# Nanobody variants against an Actinomycetes helix-turn-helix protein

A helical tyrosine, touched by all three CDRs of the starting nanobody, marked the binding site on the target, a helix-turn-helix domain-containing protein from Actinomycetes. All structures and binding outcomes here were predicted by computation, and none came from an assay.

Target sequence: MAPADTPGDRAASVSNATSASQFLTVAEVASLMRVSKMTVYRLVHNGELPAVRVGRSFRVHAKAVHDYLETSYFDAG

Starting nanobody: QLQLVESGGGLVQAGGSMRLSCAASRNIELLNMGWHRQAPGKQRELVAKIVLNYIYYADSVKGRFTISRDNTKNTVYLQMNSLKVEDTAVYYCAAASPAYKATYWGQGTQVTVSS

Numbering is sequential along each chain and follows no antibody scheme. At the start, CDR1 lay against target R42, L43 and Y68, CDR2 against target M33, R34, Y68 and L69, and CDR3 against target E48, Y68, Y73 and F74. Each trial made replacements in the baseline, the best binder up to that point, and was compared with it.

## The target's loops and the Y68 helix

In trial 1, the variant carrying G34I, Y54E and T103A was predicted to lose affinity. In the baseline, the backbone of binder G34 hydrogen-bonded to target Y73, binder Y54 rested on target M33, R34 and L69, and binder T103 met target Y73 and F74. The variant could not be placed reliably on the target, so its contacts offered no explanation, and it was dropped.

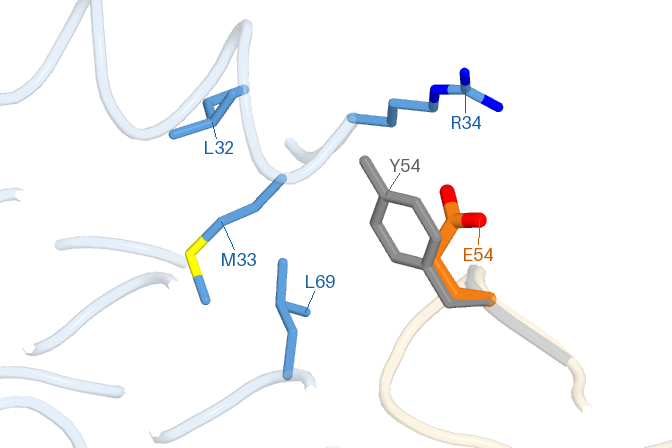
Y54E, overlaid on the earlier pose near target L32, M33, R34 and L69, with the old side chain gray, the new one orange and the target blue. Only one of the repeated predictions is pictured each time, with dashes for its possible hydrogen bonds; the description keeps to bonds found in a majority of the models.

Trial 2 made P98L in CDR3, and the predicted binding outlook was positive. The proline had touched target Y68, whereas the leucine lay against target E48 and Y73 and hydrogen-bonded to E48 through its backbone. Proline has no amide hydrogen to donate, so freeing the backbone may have mattered more than adding leucine's side chain. Binder A99 lost its hold on target E48, while binder L31 gained contact there. P98L entered the baseline.

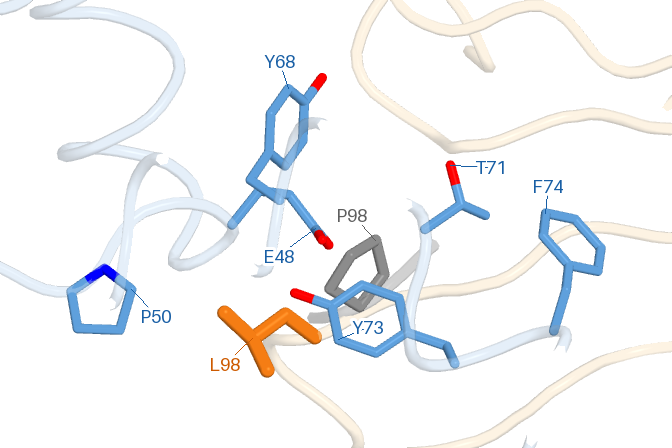
P98L with target E48, Y68 and Y73.

Once E29D, N32P and V51L were made in trial 3, the binder was expected to grip more tightly than the baseline. In CDR1, D29 kept the salt bridge to target R42, and P32 stayed on target T71 but gave up asparagine's contact with target F74 and its hydrogen bond to the Y68 backbone. In CDR2, L51 reached beyond target Y68 to P7 and L69. Binder Y54 also gained contact with target D5 and T6 and a hydrogen bond to R10. Broader engagement of the target's N-terminal region may have helped, though no replacement could be credited alone. All three were carried forward.

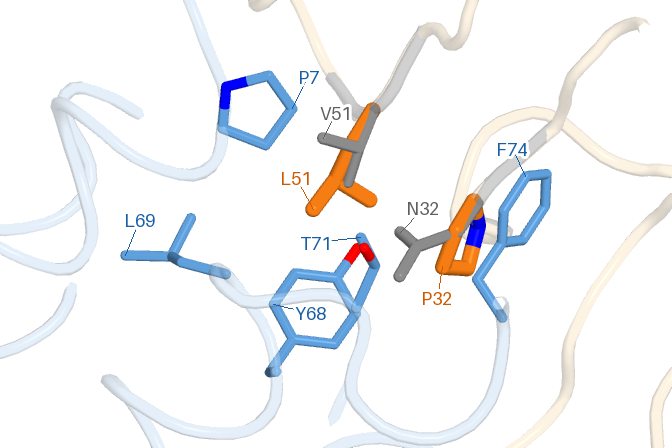
V51L and N32P near target P7, Y68, L69 and T71, with the old binder overlaid on the new pose.

With G34M in trial 4, predicted binding was essentially unaffected. This CDR1 glycine no longer had a steady partner, and methionine reached target S72. Nearby, binder L98 shifted from target P50 toward Y68, T71 and F74, and binder A96 lost target Y73. The rearrangement brought no clear benefit, and the baseline stood.

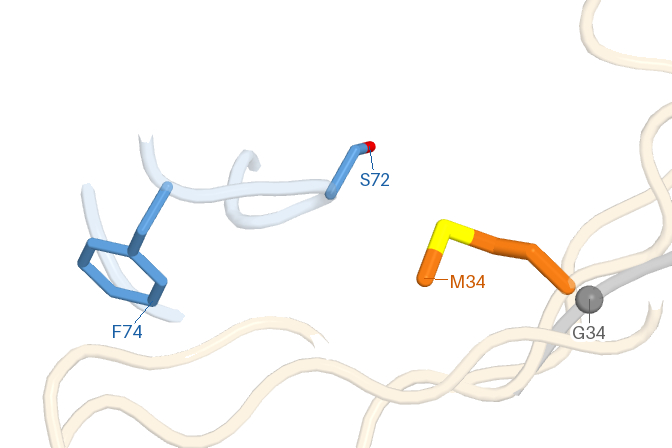
G34M beside target S72 and F74.

## The M33 patch and the R42 helix

Edited by Y54F in trial 5, the binder was predicted to bind less strongly. The CDR2 tyrosine had touched target D5, T6, P7, R10 and L69, hydrogen-bonding to R10 and the M33 backbone. Phenylalanine kept a ring in the patch but lost those bonds and the contacts with D5 and T6. Since the two residues differ only by a hydroxyl, that group probably helped anchor the ring. Y54 was retained.

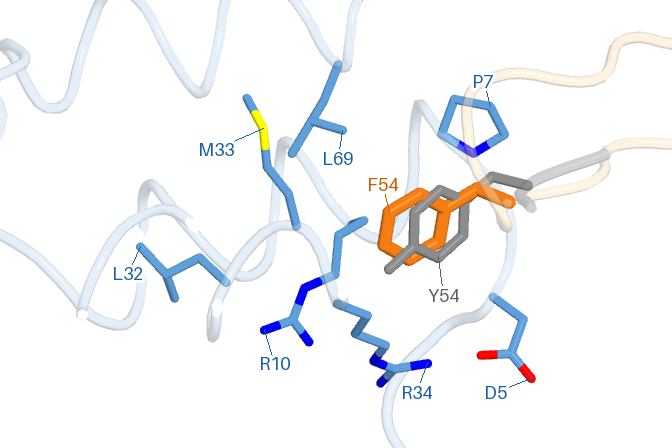
Y54F among target D5, P7, R10, M33 and L69.

The D29E variant of trial 6 was predicted to keep about the baseline's affinity. Either acid formed the salt bridge to target R42, whose long, flexible side chain could plausibly accommodate the extra methylene. Binder Y54 lost its hydrogen bond to target R10 at no evident cost, suggesting that this bond was dispensable. The baseline kept D29.

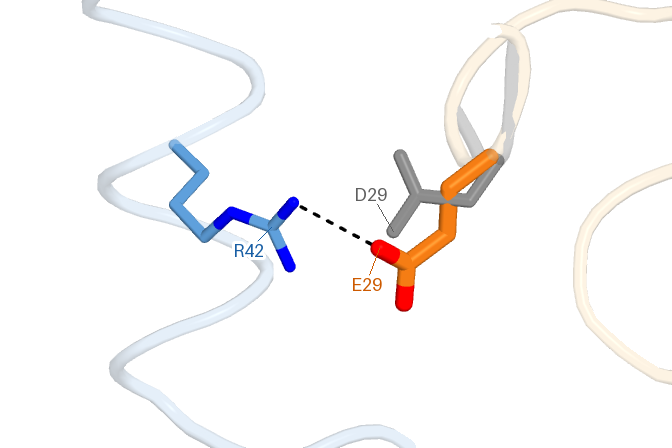
D29E opposite target R42.

For L30F, L52V and S97K in trial 7, the predicted binding outlook was strongly negative. Binder L30 had rested on target R42 and L43, binder L52 had covered target Y68, and binder S97 had hydrogen-bonded to target E48. No dependable pose emerged for the variant, and with every CDR altered, the cause remained unclear. None of the replacements was kept.

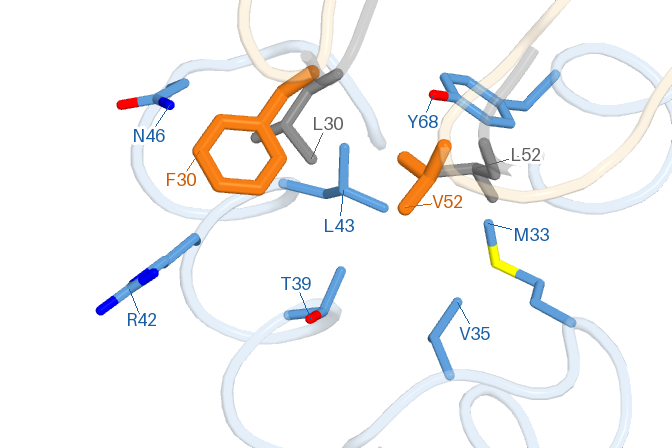
L30F and L52V near target V35, R42, L43 and Y68.

With L30I, L51T and L52F in place in trial 8, the modelled grip was far looser than the baseline's. Binder I30 kept target L43 and the backbone bond to Y68 but lost R42. The larger F52 spread from target Y68 onto V35, T39 and L43. Meanwhile, binder T51 lost target P7, and binder Y54 lost target D5, T6 and P7. CDR2 appeared to have drawn away from the N-terminal region, which may have outweighed the new aromatic contacts. The set was discarded.

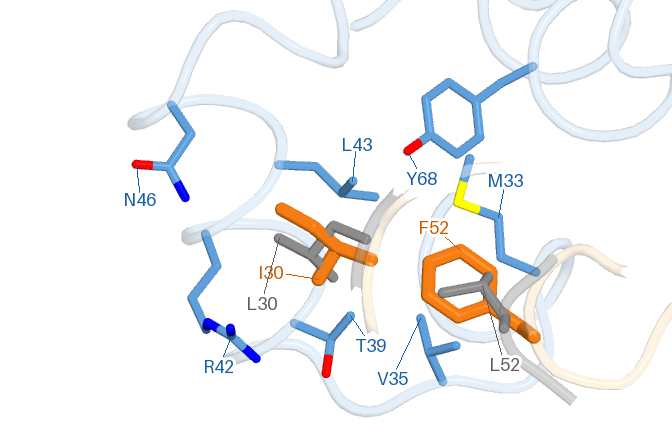
L30I and L52F with target V35, T39, R42, L43 and Y68.

## The E48 loop and the P7 edge

Under Y54F, L98G and K101G in trial 9, predicted binding suffered greatly. Binder F54 again lacked the tyrosine's hydrogen bonds. In CDR3, G98 kept the backbone bond to target E48 but lost leucine's packing against E48 and P50, while position 101 had no lasting target contact before or after. Y54F probably contributed, and the glycines may have loosened CDR3, but these effects were not separated. The baseline was unchanged.

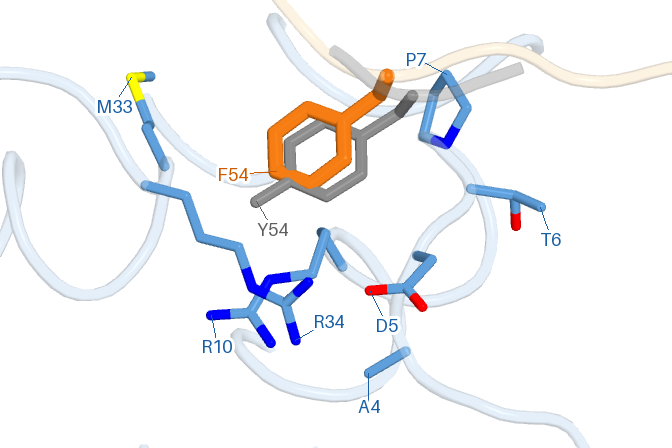
Y54F near target D5, P7, R10, M33 and R34.

Trial 10's variant, with A95F, L98V and T103F in CDR3, was predicted to lose a great deal of affinity. Binder V98 kept the backbone bond to target E48 but lost P50. Binder F103 settled against target Y73 and F74, which threonine had only grazed, and position 95 stayed out of the interface. The contacts did not explain so large a loss, although a bulky ring at 95 could have strained the nanobody itself. Nothing was carried forward.

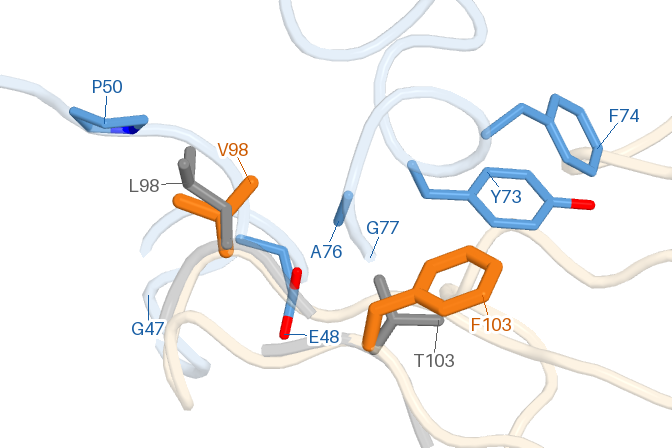
L98V and T103F with target E48, P50, Y73 and F74.

Trial 11 combined G34M, L51V and L98N, and the computed binding outlook was positive. Binder M34 made no steady target contact, and V51 touched target P7, Y68 and L69 just as leucine had. Binder N98 kept its backbone bond to target E48, added a hydrogen bond to that residue's backbone, and traded target P50 for Y73. A small polar amide may have suited this loop better than leucine did. Elsewhere, binder P32 gained target Y68, binder K49 bonded to the target E70 backbone, and binder Y54 leaned on target M33 while losing its bond to R10. All three replacements entered the baseline.

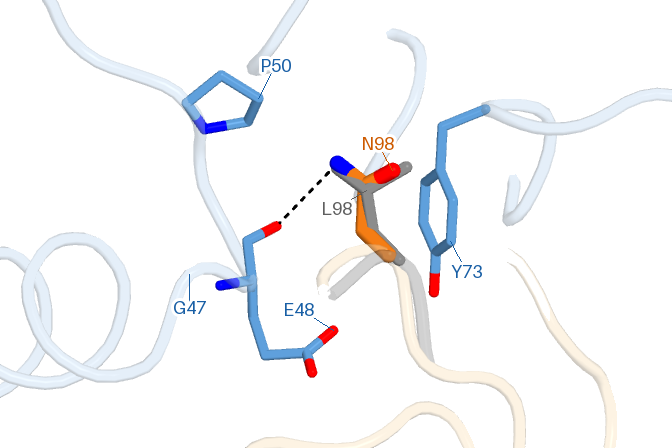
L98N beside target G47, E48, P50 and Y73.

Once V51L was made in trial 12, the binder was expected to grip about as tightly as the baseline. Both aliphatic side chains met target P7, Y68 and L69, and the contacts just gained by binder P32, K49 and Y54 disappeared without clear cost. V51 stayed. This variant differed from that of trial 4 only at position 98, which pointed indirectly to L98N as the useful replacement in trial 11.

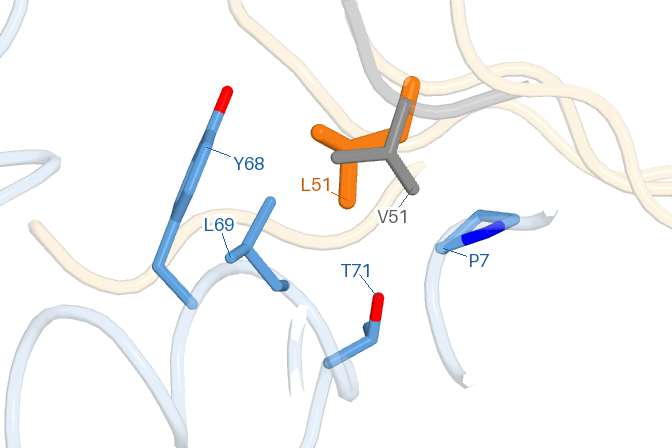
V51L against target P7, Y68 and L69.

In the case of V51P, L52F and N98R in trial 13, modelled binding suffered heavily. Binder P51 held only target L69, losing P7 and Y68, while F52 extended onto target M33, V35, T39 and L43. Binder R98 kept its backbone bond to target E48 but lost asparagine's additional one, and binder K49 let go of target P7 and T71. As in trial 8, a ring at 52 came with a change at 51 and a retreat from P7, so neither could be blamed alone. The baseline stood.

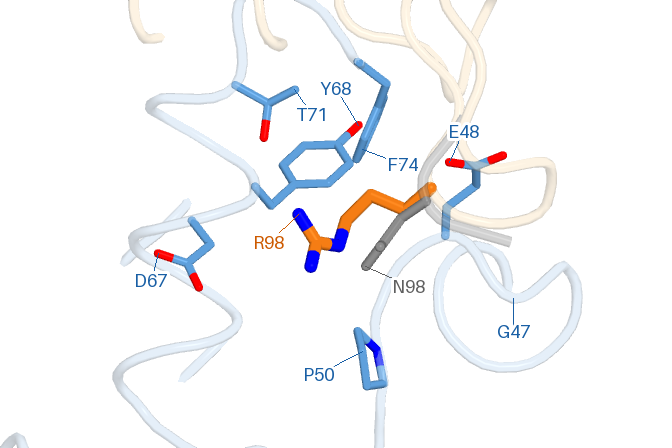
N98R near target E48, Y68, T71 and F74.

## The R42 flank and the CDR2 and CDR3 contacts

Edited by L30Y in trial 14, the binder was expected to bind less strongly. The tyrosine preserved leucine's contacts with target R42, L43 and Y68 and added T39, but neighbouring binder D29 lost its salt bridge to R42. The larger ring may have disturbed that charge pair, costing more than the added packing returned. L30 was kept.

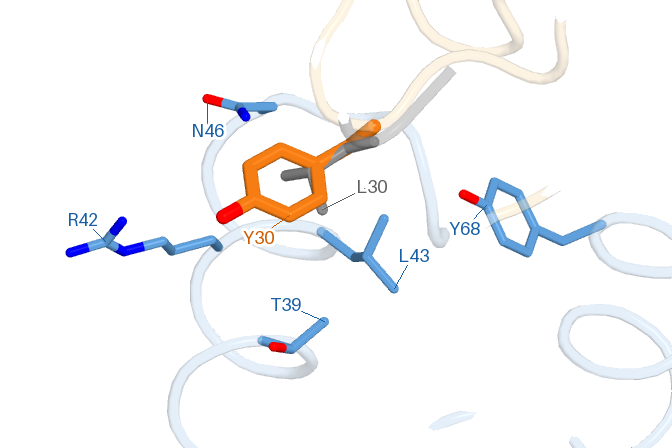
L30Y among target T39, R42, L43 and Y68.

In trial 15, the D29E, Y54Q and S97N variant was predicted to lose affinity by a wide margin. Binder E29 still paired with target R42. Binder Q54, however, only brushed target M33 and L69, and N97 replaced serine's hydrogen bond to target E48 with a marginal contact. Binder K49 and V51 also lost target P7. Because D29E had been neutral alone, the missing ring and serine bond were the likelier causes. The variant was set aside.

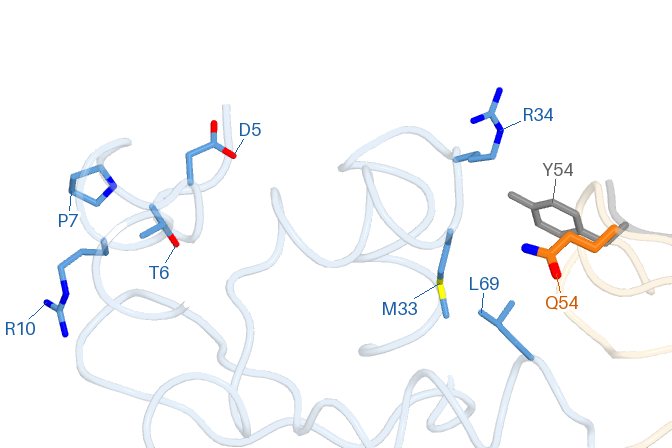
Y54Q with target P7, R10, M33 and L69.

For Y56Q, A99N and T103W in trial 16, the predicted binding outlook was neutral. In CDR2, Q56 made firmer contact with target T6 and P7. In CDR3, N99 kept alanine's backbone bond to target G47 and added contacts with N46 and E48, while W103 covered target T71, F74 and A76. Binder Y54 lost its packing against target M33. The added contacts apparently offered little net benefit, and none of the replacements was adopted.

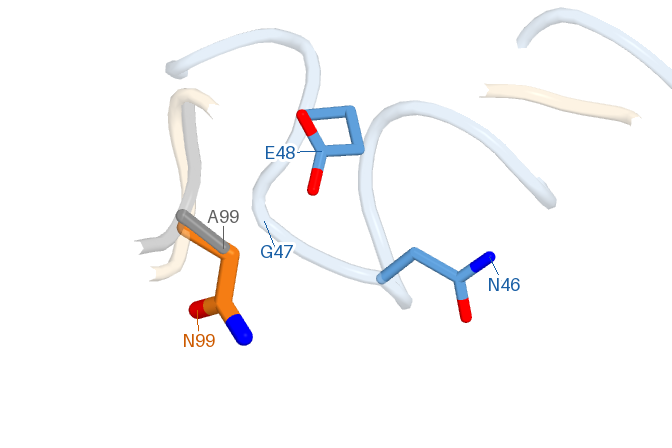
A99N beside target N46, G47 and E48.

After N98G in trial 17, the modelled grip was about as tight as the baseline's. Glycine lost the asparagine's side-chain contacts with target E48 and Y73 but retained the backbone hydrogen bond to E48. This supported the inference that the main chain did much of the work at position 98. The baseline kept N98.

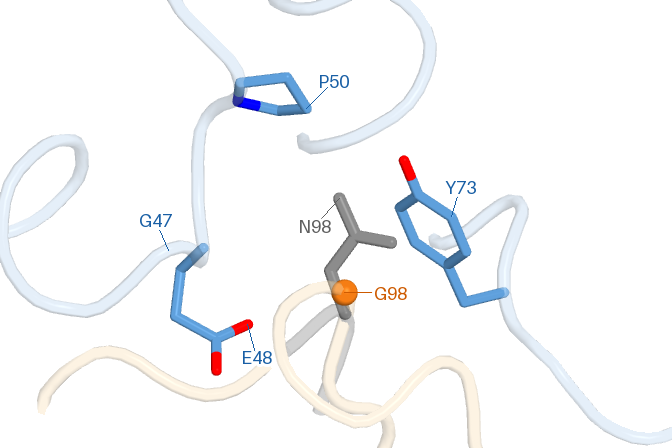
N98G near target G47, E48, P50 and Y73.

With Y54V, S97V and A99V in trial 18, predicted binding suffered severely. Binder V54 held none of tyrosine's contacts, and V97, lacking a hydroxyl, could not reproduce serine's bond to target E48. Binder V99 stayed against target G47 but switched its backbone bond to E48. Binder P32 also lost target T71, and binder V51 lost target P7. As in trial 15, positions 54 and 97 changed together, leaving their shares of the loss unresolved. The set was dropped.

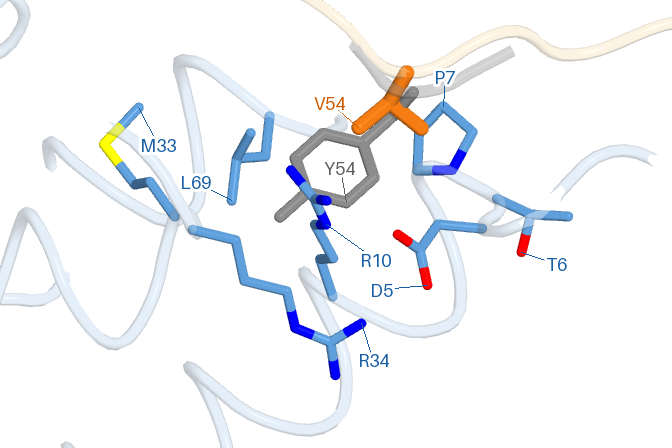
Y54V with target D5, P7, R10, M33 and L69.

## The interface as a whole

The best design was the trial 11 variant, which differed from the start by E29D, N32P, G34M and P98N. It was predicted to bind far better than the starting nanobody, and its interface was modelled with confidence.

Final sequence: QLQLVESGGGLVQAGGSMRLSCAASRNIDLLPMMWHRQAPGKQRELVAKIVLNYIYYADSVKGRFTISRDNTKNTVYLQMNSLKVEDTAVYYCAAASNAYKATYWGQGTQVTVSS

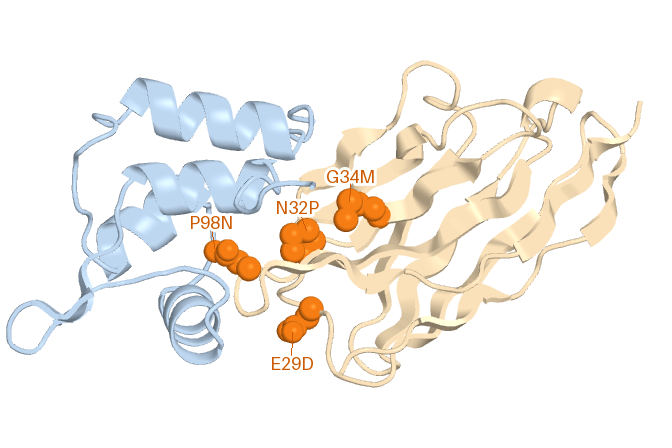
The whole final complex, with the target pale blue, the binder pale orange and side chains that differ from the start as orange spheres.

The predictions favored a tyrosine at binder position 54, with its ring among target P7, M33 and L69 and its hydroxyl bonded to the M33 backbone. Around target Y68 and L43, they favored moderate aliphatic side chains: leucine at binder 30 and 52, and valine or leucine at 51. Either acid at binder 29 served target R42. At the target's E48 loop, they favored a free backbone amide at binder 98, from asparagine or glycine, and a hydrogen-bonding serine at 97. The preferences at 52 and 97 rested only on combined replacements.

The predictions argued against removing the hydroxyl or ring at binder 54, placing proline at 98, or putting aromatic rings at 30 and, less certainly, 52. Extra contacts from binder 34, 56, 99 and 103 brought no clear predicted gain in affinity.